Mutants of a minibinder against a fungal Arf-GAP domain-containing protein

The target was a fungal Arf-GAP domain-containing protein, with this sequence: MSTRYTRTADKSLNDKHTRILKDLLQKSANKYCADCKRKDPRWASWNLGIFVCIRCSGVHRSMGTHISKVKSVDLDTWIPEQIESMIKWGNERANVYWEANLKEKTPSESNIDQWIRSKYEQKRWAMRGSIPDPSTLGGQNEEEVIILEEEEKEEE

The starting minibinder had this sequence: SQEERDRRQIRRDALRALRELLKEKKESGKKETYWEFLEKFDRRMVKHIERIAKSPEQEKRFLRDFRQFFDGVMGMNMKQLKKFLKENQ

The predicted pose of the binder on its target:
Amino acid sequence: MSTRYTRTADKSLNDKHTRILKDLLQKSANKYCADCKRKDPRWASWNLGIFVCIRCSGVHRSMGTHISKVKSVDLDTWIPEQIESMIKWGNERANVYWEANLKEKTPSESNIDQWIRSKYEQKRWAMRGSIPDPSTLGGQNEEEVIILEEEEKEEE
Amino acid sequence: SQEERDRRQIRRDALRALRELLKEKKESGKKETYWEFLEKFDRRMVKHIERIAKSPEQEKRFLRDFRQFFDGVMGMNMKQLKKFLKENQ
């Protein structure tokens, strides 16, 4: 009984994670790459909580996993910790922190590689101090995160 | 093993999809970055895998095998990709 329920719950949890990522990608800020703003990002840095396009994901990967841990929305299996990070952050909240001191500059195709390194490796535009709890940075994802976590906790 | 046969199938399907996309790119004449090309490749293969997988478990294996193939081509440029495809006919 419990073994069959656990296997069924694991498949249901994986399906929930797929639905969560799909729903997150419908949020307005997440429809565009966190870095270059290209439409329809299908890659992510799960420790940073951001969705990025394939080109920017390559730059993130080149910085190393101590800075950015890249996964594909479509091609990789996600675990609850990684999903929780994406729910807590998202592109809007992440950029409140990482682009806090960014004025009106934007990246170009010719400089996006160095732009991403400046942003995350050198922390050029980040808020001073340690990374705060994402809930203190505003954004619209907080209430949906609470609802989704409550549904998962009800599986006792 | 079935997993080895599945891996070979995904490799063959990925090579075919890349060749089809290169033909389409050549015929269209549209300017396209390598990254835009790879996005088309990714989407085409994901839809293909969804269509051919006979179980959720096989779909996961197909996606895992495709991810490994995809990482290899992400490190290339268009010239290197064309050479790779010629060598893997």
């Amino acid at each position: 009984m419990s073994t069959r329920y656990t296997r069924t719950a694991d498949k249901s949890l994986n399906d929930k994670h797929t639905r969560i990522l799909k729903d997150l990608l419908q949020k307005s800020a997440n429809k565009y790459c966190a870095d270059c703003k290209r439409k329809d990002p299908r890659w992510a840095s799960w420790n940073l909580g951001i969705f990025v396009c394939i080109r920017c994901s390559g730059v993130h990967r080149s910085m190393g996993t101590h800075i950015s841990k890249v996964k594909s929305v479509d091609l990789d299996t996600w675990i609850p910790e990684q999903i929780e990070s994406m729910i807590k952050w998202g592109n809007e909240r992440a950029n409140v922190y990482w682009e806090a001191n960014l004025k009106e500059k934007t990246p170009s195709e010719s400089n996006i590689d160095q732009w991403i390194r400046s942003k995350y490796e050198q922390k050029r535009w980040a808020m001073r101090g340690s990374i705060p709890d994402p809930s203190t940075l505003g954004g619209q994802n907080e209430e949906e995160v609470i609802i989704l976590e409550e549904e998962e906790k009800e599986e006792e | 093993s079935q997993e080895e046969r599945d891996r070979r199938q995904i490799r063959r399907d990925a090579l075919r999809a890349l060749r089809e996309l290169l033909k389409e790119k050549k015929e269209s004449g549209k300017k396209e970055t390598y990254w835009e090309f790879l996005e088309k490749f990714d989407r085409r293969m994901v839809k293909h895998i969804e269509r051919i997988a006979k179980s959720p478990e096989q779909e996961k294996r197909f996606l895992r095998d495709f991810r490994q193939f995809f990482d290899g081509v992400m490190g290339m440029n268009m010239k290197q990709l064309k050479k790779f495809l010629k060598e893997n006919q």

Every effect reported here rests on a computer prediction of the interface, so neither the structures nor the outcomes were measured.

From what the model said, R67->K, in the binder's third helix, likely enhanced binding. The arginine had rested against target W43 and L75 and formed a salt bridge with target D76, but it also lay near the positive charge of target R61. Lysine kept the favorable contacts, fitted more closely against D76 and avoided R61, which suggested relief of charge repulsion. This mutant became the best design so far.

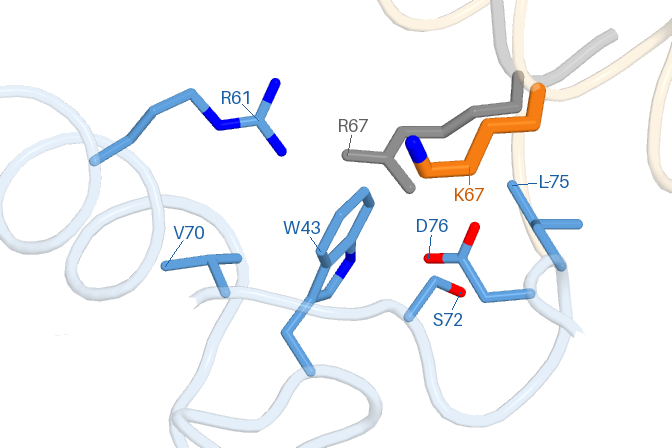
R67->K beside target W43, R61, L75 and D76, with the old side chain gray, the new one orange and target residues blue. Here and below, any dashes link polar atoms that lie close in one sampled model; the text goes by what most predictions agree on, which may be fewer bonds.

Compared with the best design so far, R43->D in the second helix was predicted to reduce affinity. The arginine had lain along target R42, despite their like charges, and hydrogen bonded to the backbone of target D40. Aspartate made no lasting contact, perhaps because it was too short and could not donate that hydrogen bond. The binder kept R43.

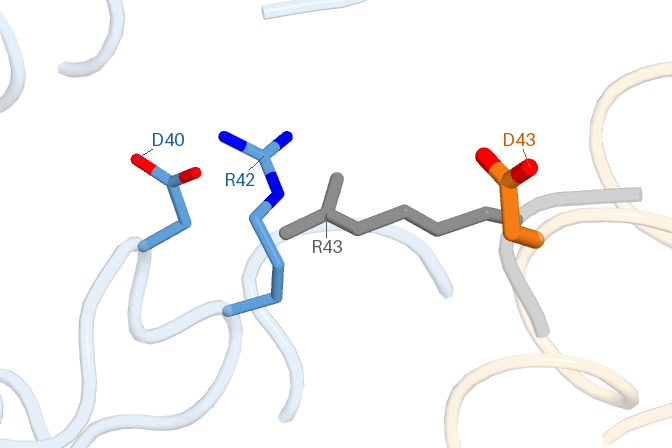
R43->D beside target D40 and R42.

With F70->Y in the third helix, the binder fell far below the best design so far in the predictions. Phenylalanine had sat against target W43, I54 and L75, whereas the mutant could not be placed reliably and was dropped. Burying a hydroxyl group on this nonpolar patch may have been costly.

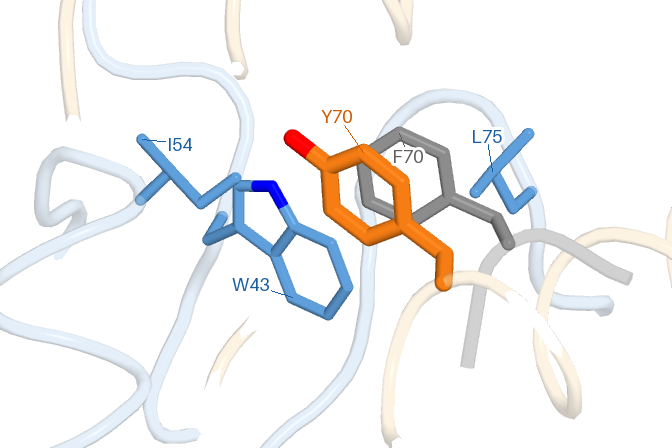
F70->Y beside target W43, I54 and L75.

E36->Q, in the second helix, probably impaired binding as modelled. The glutamate had formed a salt bridge with target R38, which glutamine only grazed. Since the two side chains are similar in size, the lost charge was the likely cause, and E36 stayed.

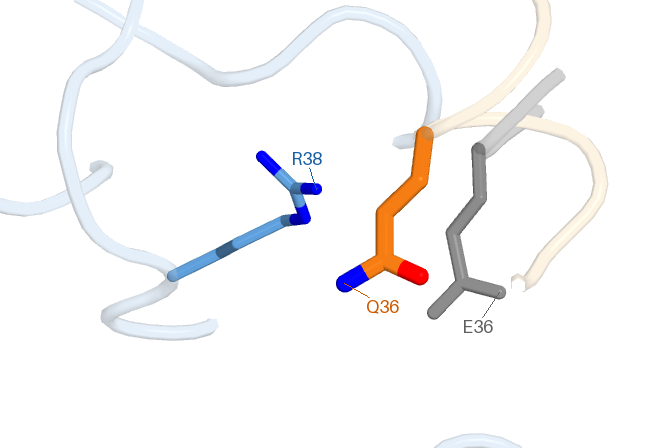
E36->Q beside target R38.

The model indicated that L63->H, in the third helix, likely diminished binding. Leucine had lightly touched target D74 and L75. Histidine lay against target R61 instead, and the whole binder sat differently, so the loss could not be traced to one contact. The mutation was set aside.

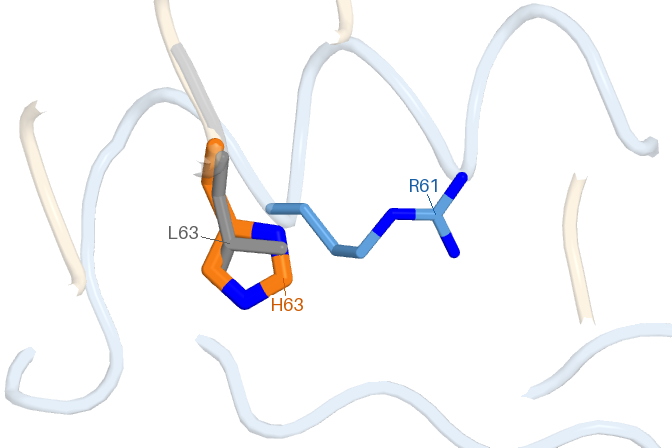
L63->H beside target R61, with the old binder laid onto the new pose.

K67->S was predicted to reduce affinity sharply relative to the best design so far. Lysine had spanned target W43 and L75 and paired its charge with target D76. Serine offered neither the reach nor the charge, a plausible reason why the mutant had no dependable binding mode. K67 was retained.

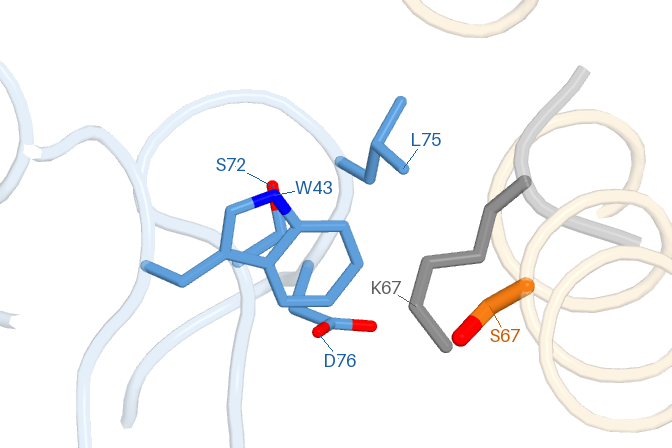
K67->S beside target W43, S72, L75 and D76.

Carrying R64->M in the third helix, the binder was computed to perform far worse than the best design so far. The arginine had only brushed target L75, yet the mutant's position on the target became uncertain. The contacts did not explain so large a loss, and the mutation was not kept.

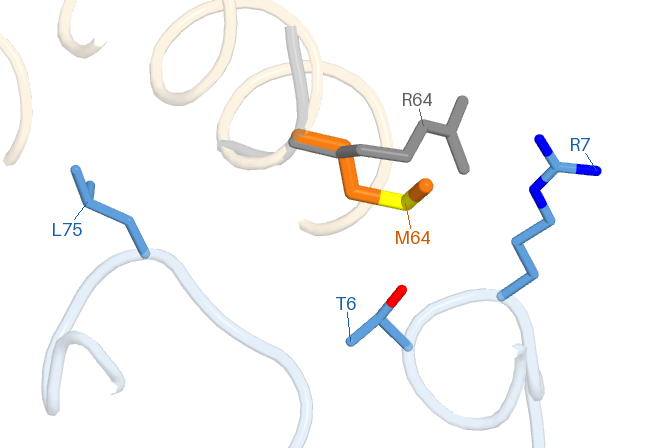
R64->M near target T6, R7 and L75, with the mutant laid onto the earlier design's pose.

W35->D, in the second helix, was expected to impair binding severely. Tryptophan had covered target I54 and R55, and without it no convincing complex emerged. Although aspartate might in principle have paired with R55, the site appeared to need the broad nonpolar face of the ring. The binder kept W35.

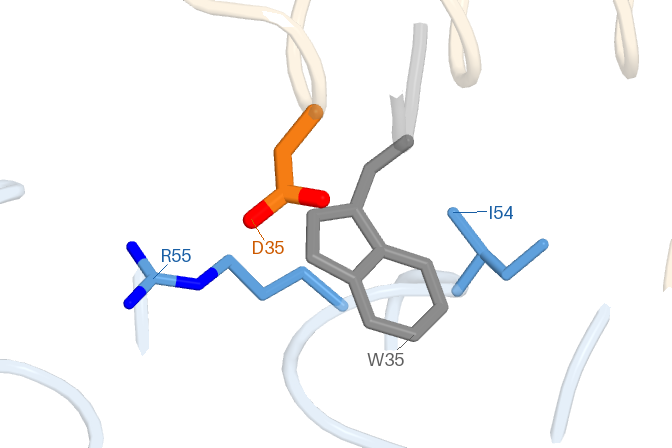
W35->D beside target I54 and R55.

By the model's account, M74->E in the third helix likely weakened binding greatly. Methionine had nestled against target W43 and I54, and the mutant found no well-defined position. A carboxylate would probably have had to shed water there with little in return. M74 remained in the binder.

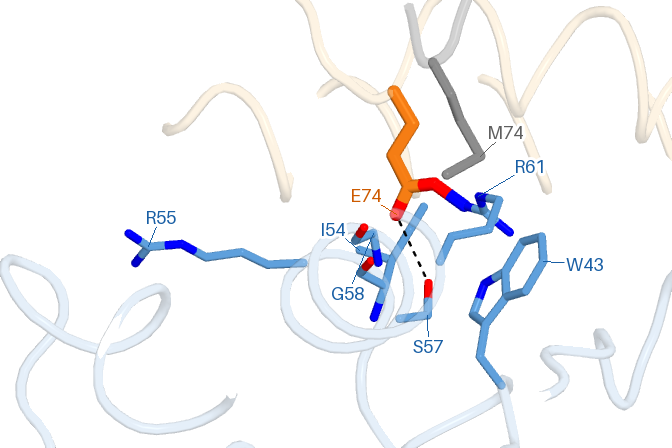
M74->E beside target W43, I54, R55 and R61.

K60->Q, in the third helix, was predicted to preserve the affinity of the best design so far. Lysine had leaned on target T77, while glutamine just reached target N14, and binder V46 lost its contact with target D74. These contacts seemed to contribute little. With no clear gain, the mutation was not carried forward.

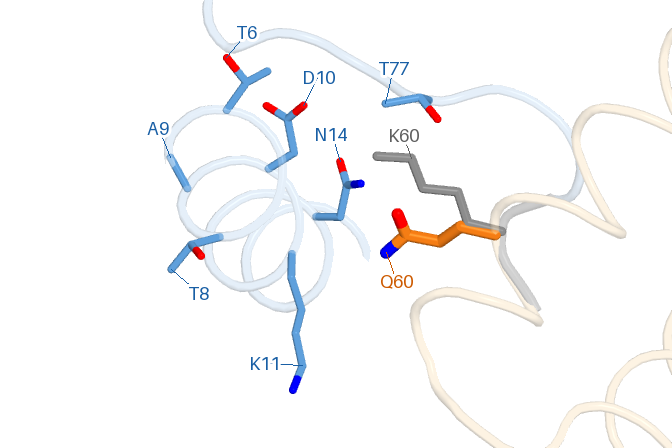
K60->Q near target K11, N14 and T77.

With F70->W in place, the binder was predicted to trail the best design so far by a wide margin, and the mutant was discarded. As with tyrosine, no reliable arrangement replaced the fit of phenylalanine against target W43, I54 and L75. Both mutations added bulk and a polar group, and either feature could have been at fault.

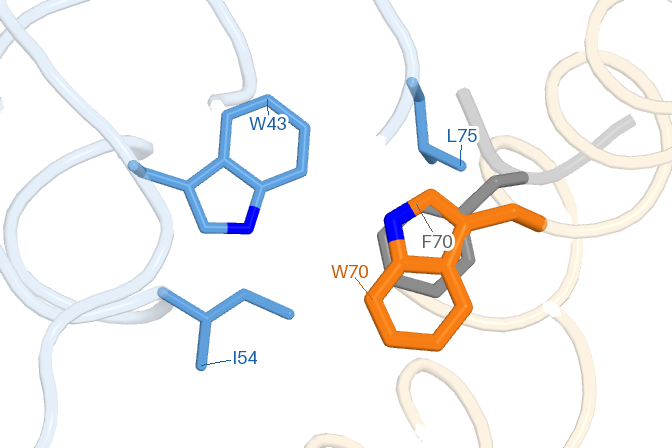
F70->W beside target W43, I54 and L75.

E39->A, in the second helix, probably impaired binding greatly, according to the prediction. The glutamate had lain against target I54 and, in the starting design, had also formed a salt bridge with target R38. Alanine was presumably too small for the first role and lacked the charge for the second. The mutant's placement was uncertain, and E39 stayed.

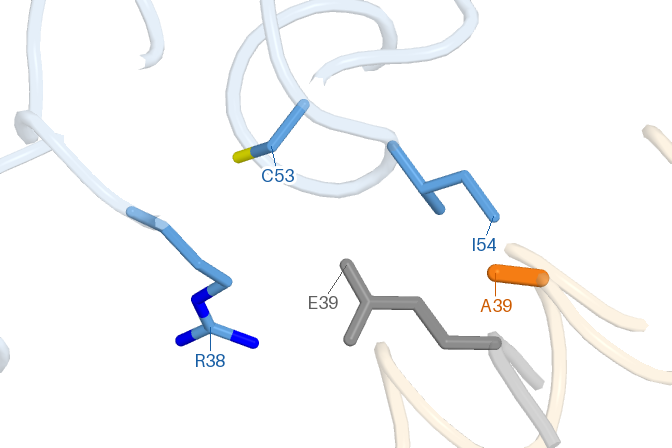
E39->A beside target R38, C53 and I54.

From what the model said, F70->L likely enhanced binding by a large amount. Leucine still met target W43 and I54 but no longer reached target L75. Elsewhere, binder D42 gained a hydrogen bond to target W43 and was no longer close to the like charge of target D74, while binder L38 lost contact with target I54. A smaller, wholly nonpolar side chain may have let the helices settle more favorably, a reading consistent with the tyrosine and tryptophan mutants. This mutant, carrying K67 and L70, became the best design so far.

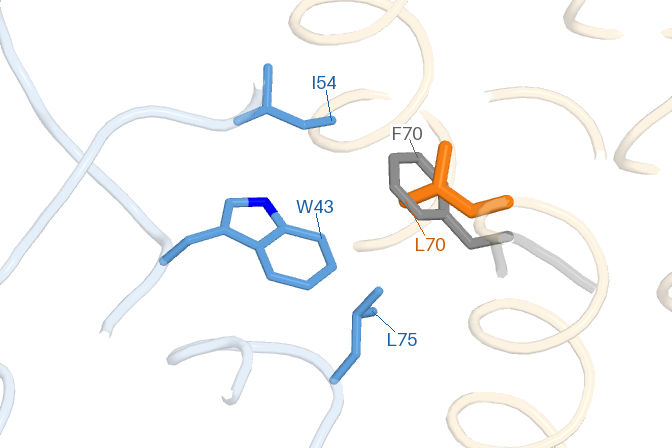
F70->L beside target W43, I54 and L75.

Compared with that design, P56->S in the third helix was predicted to leave affinity about the same. A glancing contact with target T6 gave way to one with target K11, and binder M74 came against target W43. Position 56 appeared peripheral, and the proline was kept.

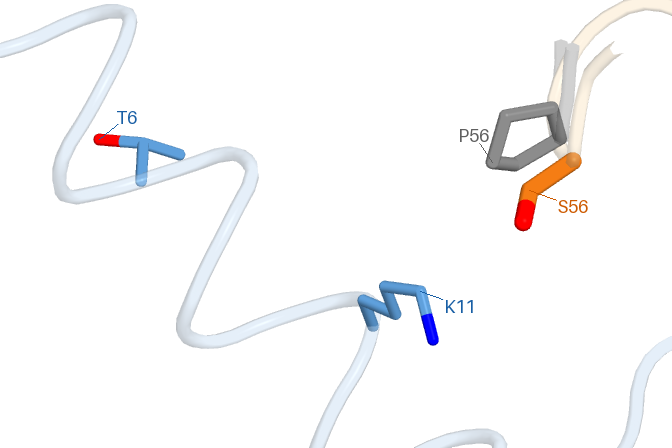
P56->S near target T6 and K11.

With K67->R, which restored the starting residue, the binder roughly matched the best design so far in the predictions. Arginine kept the contacts with target W43 and L75 and the salt bridge to target D76, though it fitted less closely against D76, and binder M74 gained contact with W43. This time the arginine showed no close approach to target R61, which may explain why lysine's earlier advantage had faded. The binder kept K67.

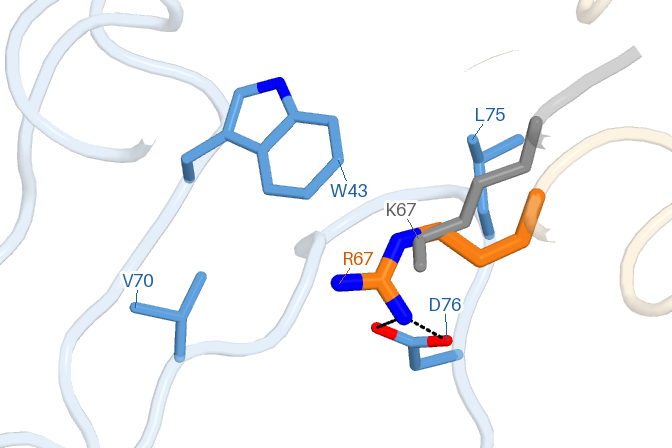
K67->R beside target W43, V70, L75 and D76.

L63->K probably improved binding as modelled. Leucine had by now settled against target L75. Lysine preserved that contact, lay along target D74 and donated a hydrogen bond to its backbone, while binder V46 gained contact with L75. Unlike the shorter, stiffer histidine, lysine could apparently supply both a nonpolar stem and a well-placed polar tip. This mutant became the best design so far.

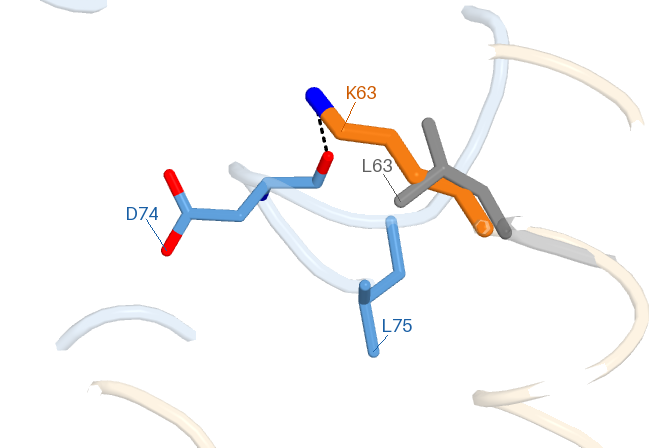
L63->K beside target D74 and L75.

R64->V was computed to have no clear effect on binding and was not adopted. Arginine had skimmed target L75, and valine made no persistent contact. Arginine was therefore apparently dispensable, at least alongside K63 and L70, and the earlier loss with methionine remained unexplained.

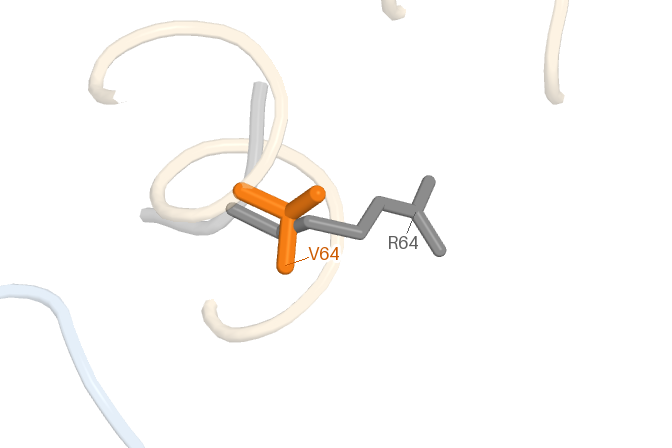
R64->V, with no target residue close enough to be drawn.

The best design overall combined L63->K, R67->K and F70->L. It ranked far above the start, and its interface was predicted with confidence. Its sequence was: SQEERDRRQIRRDALRALRELLKEKKESGKKETYWEFLEKFDRRMVKHIERIAKSPEQEKRFKRDFKQFLDGVMGMNMKQLKKFLKENQ

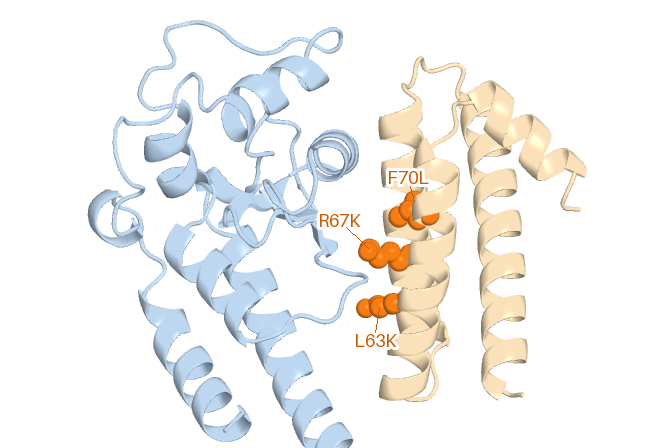
The whole final complex, with the target pale blue, the binder pale orange and the side chains that differ from the start as orange spheres.

The predictions favored a binder that covered target W43 and I54 with nonpolar side chains: tryptophan at position 35, leucine at 70 and methionine at 74. Around this core, they favored glutamates at binder positions 36 and 39 facing target R38, and arginine at 43 reaching the backbone of target D40. Long, positive side chains suited the target's D74 to D76 loop, with lysine at binder position 63 and lysine at 67, where arginine did about as well once L70 was present. Binder D42 and D71 paired with target W43 and R61, respectively, although neither was mutated.

Binder positions 56 and 60 tolerated the mutations tried, while 64 gave mixed results. The predictions argued against acidic residues at binder positions 35, 43 and 74, larger or more polar rings at 70, histidine at 63, and removal of the charged side chains at 36, 39 and 67.